Scientist: The target is 8-oxo-dGTP diphosphatase from Actinomycetes.

Target sequence: MTPRADRIVVVGAALFDGGRLLAARRSAPADLAGRWELPGGKVEPGERPEDALARELREELGVDAEPVGRVPGEWPLRAPYVLRVWTARLRPGSPAPRPLQDHDELRWLTPDEIWDVAWLDQDVPAVREALARSGAGLPGHTAASRGVSNTQGTASNPQGPAAARQPRDPGS

Starting binder: MKMTRREKIIEILERLENNISIFLESKRDFLQKVKDGTATEQDAKDFLAIIEIYFPVFKRRLEELAKAIREEQ

The predicted pose of the binder on its target:
Amino acid sequence: MTPRADRIVVVGAALFDGGRLLAARRSAPADLAGRWELPGGKVEPGERPEDALARELREELGVDAEPVGRVPGEWPLRAPYVLRVWTARLRPGSPAPRPLQDHDELRWLTPDEIWDVAWLDQDVPAVREALARSGAGLPGHTAASRGVSNTQGTASNPQGPAAARQPRDPGS
Amino acid sequence: MKMTRREKIIEILERLENNISIFLESKRDFLQKVKDGTATEQDAKDFLAIIEIYFPVFKRRLEELAKAIREEQ
Repeated sequence: MTPRADRIVVVGAALFDGGRLLAARRSAPADLAGRWELPGGKVEPGERPEDALARELREELGVDAEPVGRVPGEWPLRAPYVLRVWTARLRPGSPAPRPLQDHDELRWLTPDEIWDVAWLDQDVPAVREALARSGAGLPGHTAASRGVSNTQGTASNPQGPAAARQPRDPGS
Repeated sequence: MKMTRREKIIEILERLENNISIFLESKRDFLQKVKDGTATEQDAKDFLAIIEIYFPVFKRRLEELAKAIREEQ
């Protein structure tokens, strides 16, 4: 009989393709704009977290993606929210990601580029753990190497309207 | 496109500057909370993660820079 029974789960996707991790830059609200996150959102009442992940990725990025494995741990967000993260991959035939809601830029980051973007503080430990797991989701693979030979022209975003996974109002 | 030694050095320095800027922003935020007496245990854990992440990043960028500087033109 706890009136405030459970924390509210926010799911985040460590979406990998070709050894690169997708990062999404927030466009709103103003105090989060310009910071980068793992895309995702709140789990709705009665929804499984894996279903929430797939739904949020379709809504925010326009992709058809599936969770691959749970990244161990959970990370506090502003109360009452807690972040849980899954590694994910694009299903065959998925469209390329586009910033449809709450983001104005997307980047596919190589392992050596991960810390070239300003992640939300709350996402940093989760990103770190997801990277430790990026090879663990594939048999015998270990995460790898760094190169500086890439030219980094971060493309400007195609467009980026709409709202996202970030709780701004922790109470209600 | 083929990168010259000069272009490599510029890229590494720009990335390093960007990495440092991100670290300094996190440091500034944590320092302000400590000064205000509002820093939480979670704030400390979060900043520790930043330290653990960025010191190897800085080391790696400096090693890359030194290697690029040593290359002959």

Colleague: All structures and binding effects here are computer predictions, not measurements.

Scientist: Is E52K with I53F a neutral change for binding?

Colleague: No, it's predicted to be highly detrimental. Originally, binder Glu52 forms a salt bridge with target Arg128, and Ile53 rests against target Trp115 and Arg128. The mutant has no reliable pose. Lysine may repel Arg128, and phenylalanine may crowd the site, but their effects can't be separated.

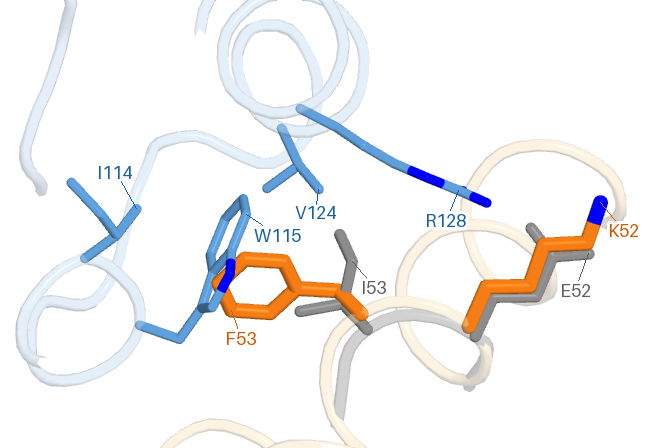
E52K and I53F overlaid on the earlier pose near target Trp115 and Arg128, with old side chains gray, new ones orange and target residues blue. Each close-up shows one of several predicted models, with close polar atoms joined by dashes; some don't hold up in repeat predictions, and the text doesn't count them.

Scientist: Compared with the starting design, does I22V with Y54Q improve binding?

Colleague: No, predicted binding declines sharply. Binder Ile22 lies against target Asp116, Val117 and Ala118, while Tyr54 packs against target Trp115 and hydrogen-bonds to its backbone. No convincing placement emerges for the mutant. Both replacements remove nonpolar surface, which plausibly undermines that packing.

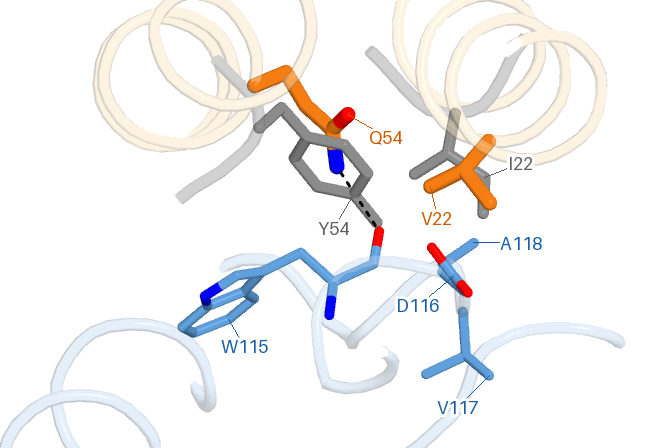
I22V and Y54Q beside target Trp115, Asp116, Val117 and Ala118.

Scientist: Can I order I22L with I53K without worrying about losing binding?

Colleague: No, binding is expected to fall steeply, again without a trustworthy pose. Leucine branches differently from isoleucine and may fit poorly along target Asp116 to Ala118. Lysine puts a positive charge where binder Ile53 meets target Trp115 and Arg128. Either could be responsible.

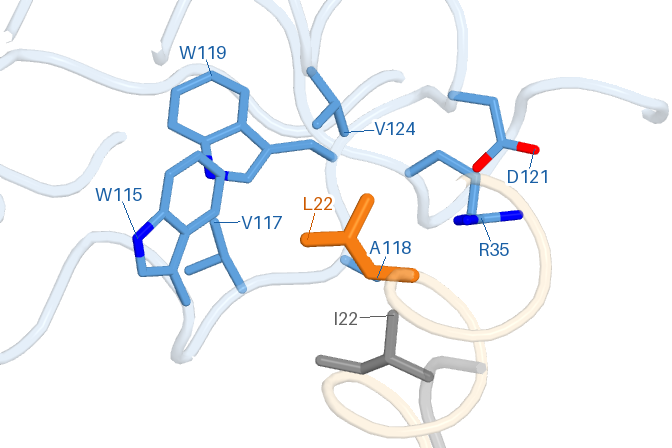
I22L near target Val117, Ala118 and Trp119.

Scientist: Assume S26Y and Q42V are introduced. Is binding predicted to drop?

Colleague: No, it's predicted to rise, and this mutant becomes the current lead. Binder Ser26 only grazes target Asp121. With the pose shifted, Tyr26 packs against target Arg35, Trp119, Asp121 and Val124 and hydrogen-bonds to the Trp119 backbone. Binder Val42 meets target Pro76, as glutamine does. Tyrosine's reach and broad ring look like the source of the gain, though the mutations come together.

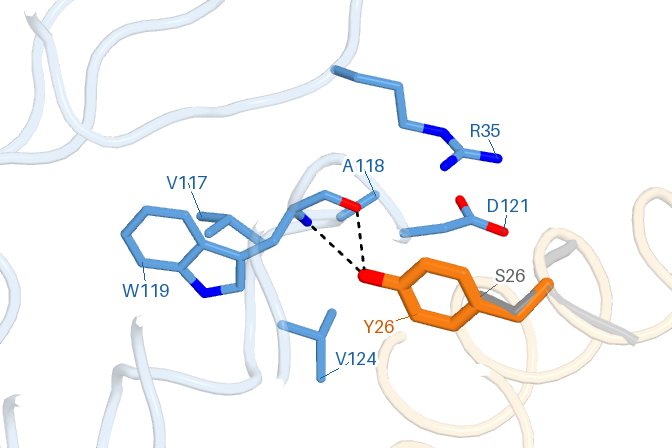
S26Y near target Arg35, Trp119, Asp121 and Val124, with the old binder overlaid on the new pose.

Scientist: On that background, is R15Y with D29N neutral?

Colleague: No, it's predicted to be detrimental. Binder Arg15 forms salt bridges with target Asp112 and Asp116 and hydrogen-bonds to the Asp112 backbone; Tyr15 merely brushes Asp116. Binder Asn29 gives up aspartate's salt bridge with target Arg35 for a hydrogen bond to Asp121. The pose moves, and binder Arg61 loses its salt bridge to Asp112. The acidic patch probably misses its positive partners.

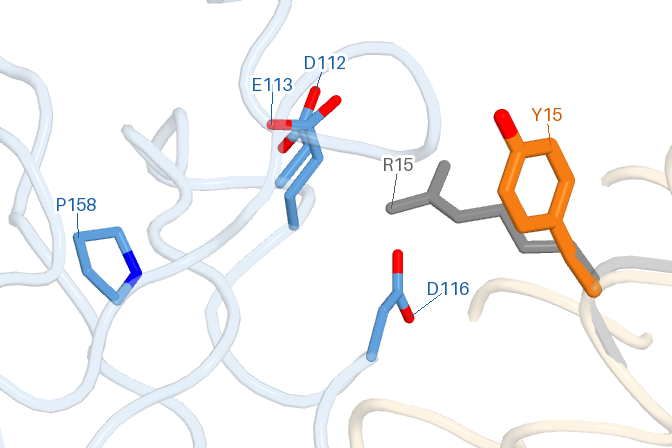
R15Y near target Asp112, Glu113 and Asp116.

Scientist: Does E25D with I53Q bind better than the current lead?

Colleague: No, predicted binding is on a par, so the lead stays. Binder Glu25 forms a salt bridge with target Arg35, which the shorter aspartate hardly reaches. Binder Gln53 keeps isoleucine's packing against target Trp115 and Arg128 and adds a hydrogen bond to Arg128. Binder residues 46, 49 and 50 gain packing while Tyr26 loses target Val124, so the changes may balance.

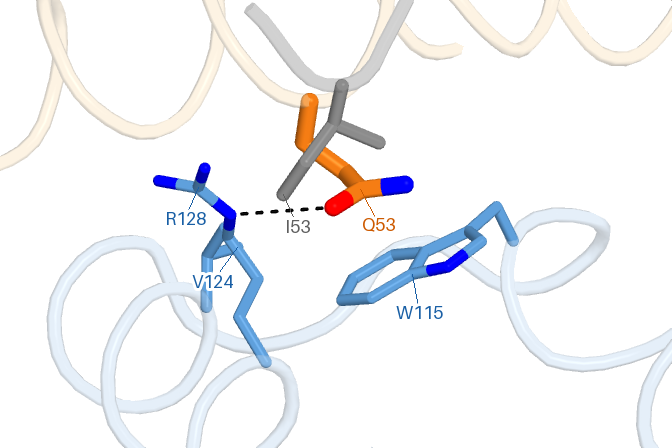
I53Q near target Trp115, Val124 and Arg128.

Scientist: Could I order E14Y with Y26V and expect to keep binding?

Colleague: No, a large drop is predicted. Binder position 14 has no lasting target contact with either side chain. Val26 loses all of tyrosine's packing and its hydrogen bond to target Trp119. The pose shifts, and binder Asp29 parts from target Arg35. Valine seems too short to reach the target.

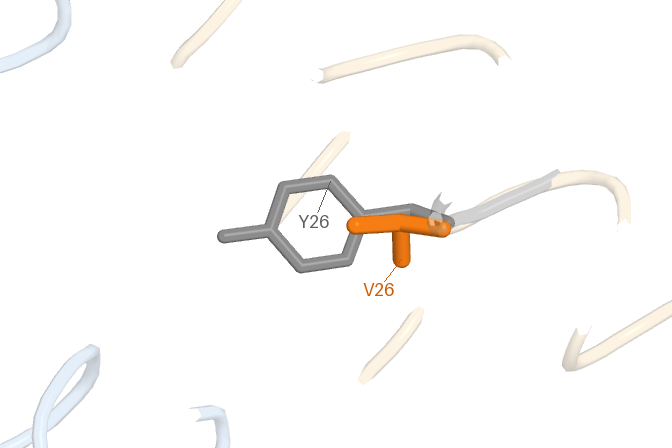
Y26V with the old binder overlaid on the new pose and no target residue near enough to draw.

Scientist: Suppose R15H and N19K go in. Does predicted binding drop?

Colleague: Yes, severely, and the mutant has no dependable pose. In the lead, binder Arg15 pairs with target Asp112 and Asp116, and Asn19 hydrogen-bonds to Asp116. Histidine is shorter than arginine and mostly uncharged, so it probably can't keep those salt bridges. Lysine might suit the acidic surface, but it may be too long for position 19.

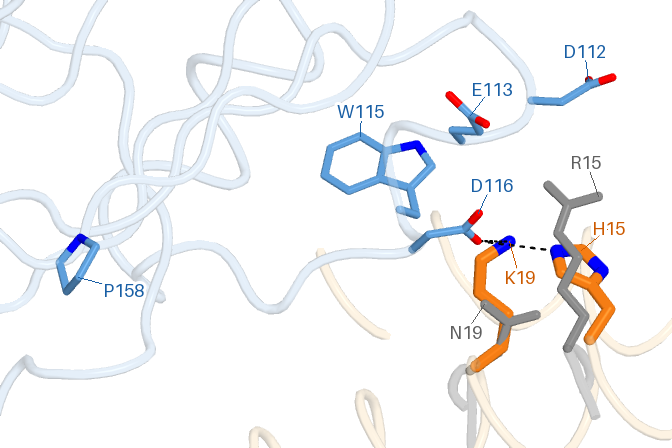
R15H and N19K near target Asp112, Trp115 and Asp116.

Scientist: Is D46N with A49V neutral as far as binding goes?

Colleague: No, it's predicted to be beneficial, and both mutations join the current lead. Binder Ala49 scarcely meets target Arg128, whereas Val49 packs against Pro125 and Arg128, apparently filling a gap. Binder position 46 only skims target Asp121, Gln122 and Pro125 either way, but asparagine removes a negative charge near Asp121. Both could contribute.

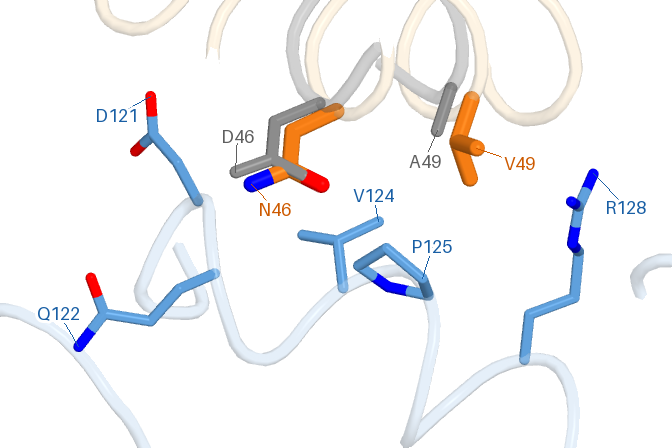
D46N and A49V near target Asp121, Gln122, Pro125 and Arg128.

Scientist: Against this new lead, does S21D with E25L improve binding?

Colleague: No, modelled binding is about equal. Binder position 21 stays clear of the target. In a shifted pose, binder Leu25 packs against target Arg35 in place of glutamate's salt bridge. Arginine's long side chain offers packing surface as well as charge, which may explain the even trade.

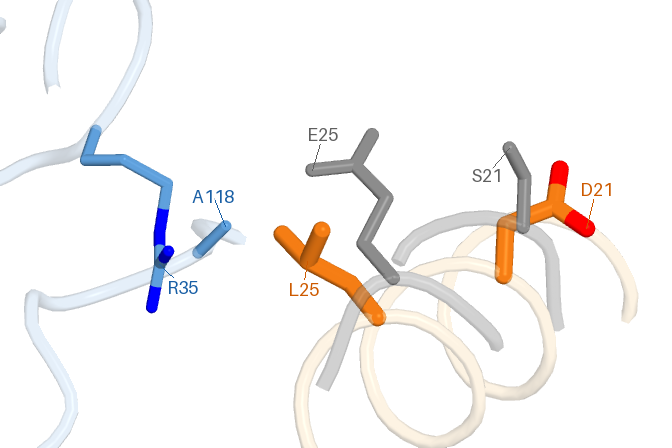
S21D and E25L with target Arg35 and Ala118.

Scientist: Can I order D29N with E64Q without losing binding?

Colleague: Yes, predicted binding holds steady. Binder Asn29 again trades the salt bridge with target Arg35 for a hydrogen bond to Asp121, and removes a like charge beside that aspartate. Binder Gln64 sheds glutamate's charge near target Asp112 and makes no stable contact. This points toward R15Y as the cause of the earlier loss with D29N.

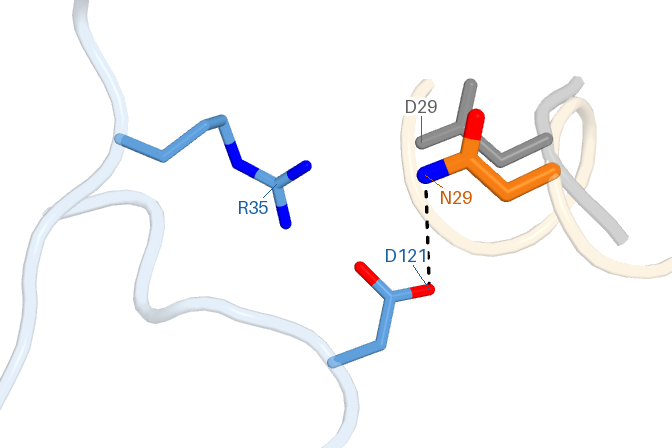
D29N near target Arg35 and Asp121.

Scientist: Assume V42Q and I53V are introduced. Is binding predicted to fall?

Colleague: No, it's predicted to stay level. Binder Gln42 still meets target Pro76, and Val53 still packs against target Trp115 and Arg128. As the pose adjusts, target Val124 contacts binder Val49 instead of Tyr26. Restoring glutamine has no evident cost, which supports Tyr26 as the source of the earlier gain.

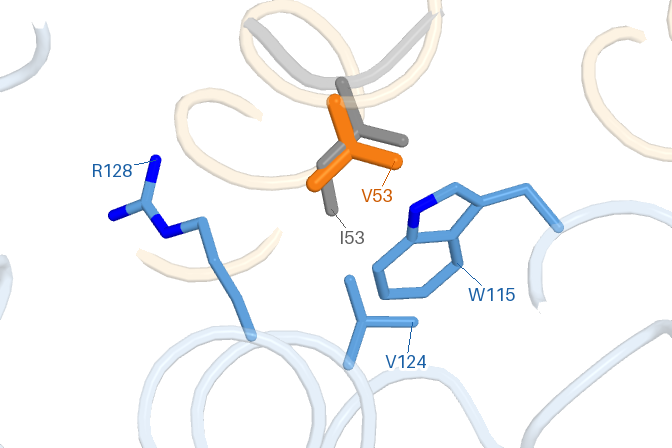
I53V near target Trp115, Val124 and Arg128, with the old binder overlaid on the new pose.

Scientist: Is I53V neutral when paired with E25S?

Colleague: Yes, it's predicted to be neutral. Binder Ser25 replaces the salt bridge to target Arg35 with a hydrogen bond. Binder Val53 keeps target Trp115 but loses Arg128, and Tyr26 loses target Val124. Those contacts appear dispensable here.

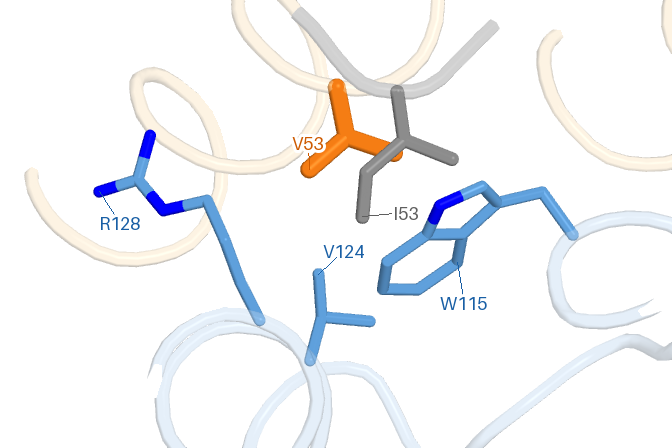
I53V beside target Trp115, Val124 and Arg128.

Scientist: Compared with the current lead, does N19I with D29N bind better?

Colleague: No, computed binding is comparable. Binder Asn19 hydrogen-bonds to target Asp116 and the Trp115 backbone, while isoleucine makes only glancing contact. Binder Asn29 again swaps target Arg35 for Asp121. Binder Glu25 gains packing against Arg35, and Glu64 no longer sits near target Asp112. Either these changes compensate, or Asn19's hydrogen bonds matter little.

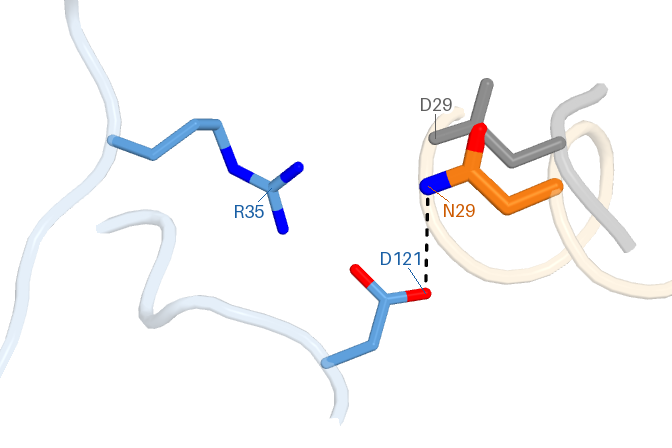
D29N with target Arg35 and Asp121.

Scientist: Is R15L with V49W safe to order?

Colleague: No, binding is expected to drop heavily. Binder Leu15 loses arginine's salt bridges and hydrogen bond, hardly touching target Asp116. Binder Arg60 and Arg61 also lose their salt bridges to target Asp112. Binder Trp49 packs against target Pro125 and Arg128, as valine does. Losing Arg15 is the likelier cause, though tryptophan's bulk may add to it.

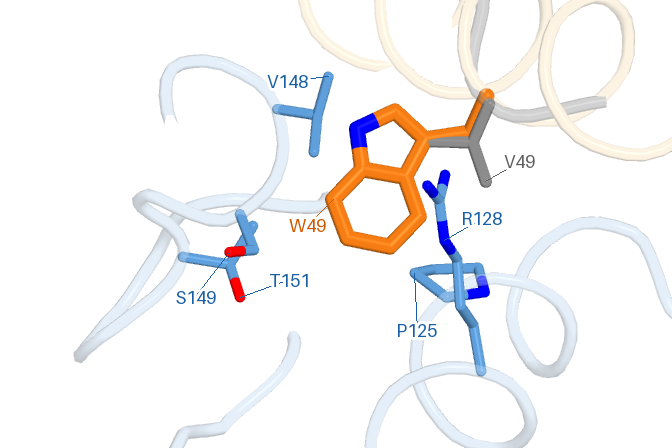
V49W near target Pro125 and Arg128, with the old binder overlaid on the new pose.

Scientist: If E14Y and E25D are introduced, is binding predicted to drop?

Colleague: No, it's predicted to stay level, and the lead is unchanged. Binder position 14 remains out of contact, Asp25 gives up the salt bridge to target Arg35, and Tyr26 loses target Val124. Since E14Y is tolerated here, Y26V probably explains the earlier large loss.

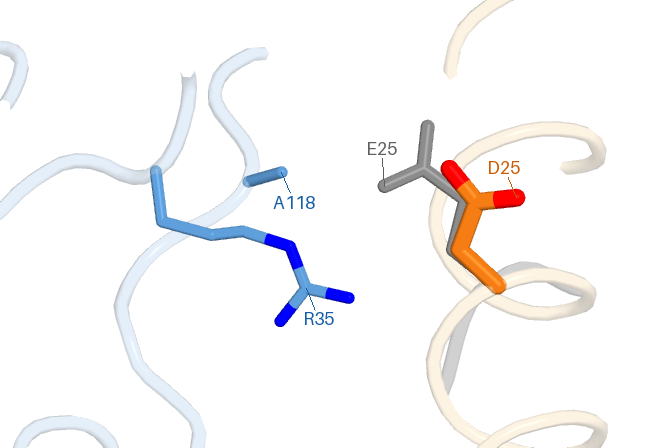
E25D near target Arg35 and Ala118.

Scientist: Which design is best overall?

Colleague: The one carrying S26Y, Q42V, D46N and A49V. It's predicted to bind far better than the starting design, with a confidently modelled interface.

Final sequence: MKMTRREKIIEILERLENNISIFLEYKRDFLQKVKDGTATEVDAKNFLVIIEIYFPVFKRRLEELAKAIREEQ

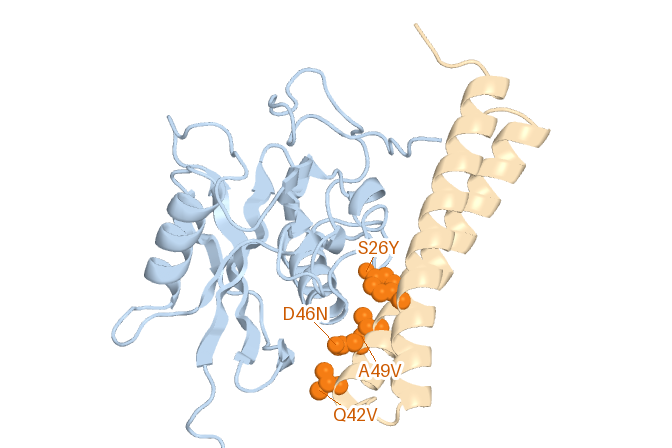
The whole final complex, with the target pale blue, the binder pale orange and side chains that differ from the start as orange spheres.

Scientist: So what does this target want from a binder?

Colleague: The predictions favor positive charge facing target Asp112 and Asp116, supplied by binder Arg15, Arg60 and Arg61. Every mutant replacing Arg15 fares worse, though each has another mutation too. They also favor tyrosine at binder position 26, reaching target Trp119, and a modest nonpolar side chain such as valine at 49 against target Pro125 and Arg128, alongside neutral Asn46.

Binder Ile22 along target Asp116 to Ala118, Tyr54 against Trp115, and Glu52 opposite Arg128 are worth keeping, although their replacements appear only in paired mutations. Binder position 53 accepts isoleucine, valine or glutamine, and positions 14, 21, 25, 29, 42 and 64 tolerate the alternatives tried. The predictions argue against removing Arg15 or shrinking Tyr26 and, less certainly, against lysine at 19, lysine facing target Arg128, or bulky rings at 49 and 53.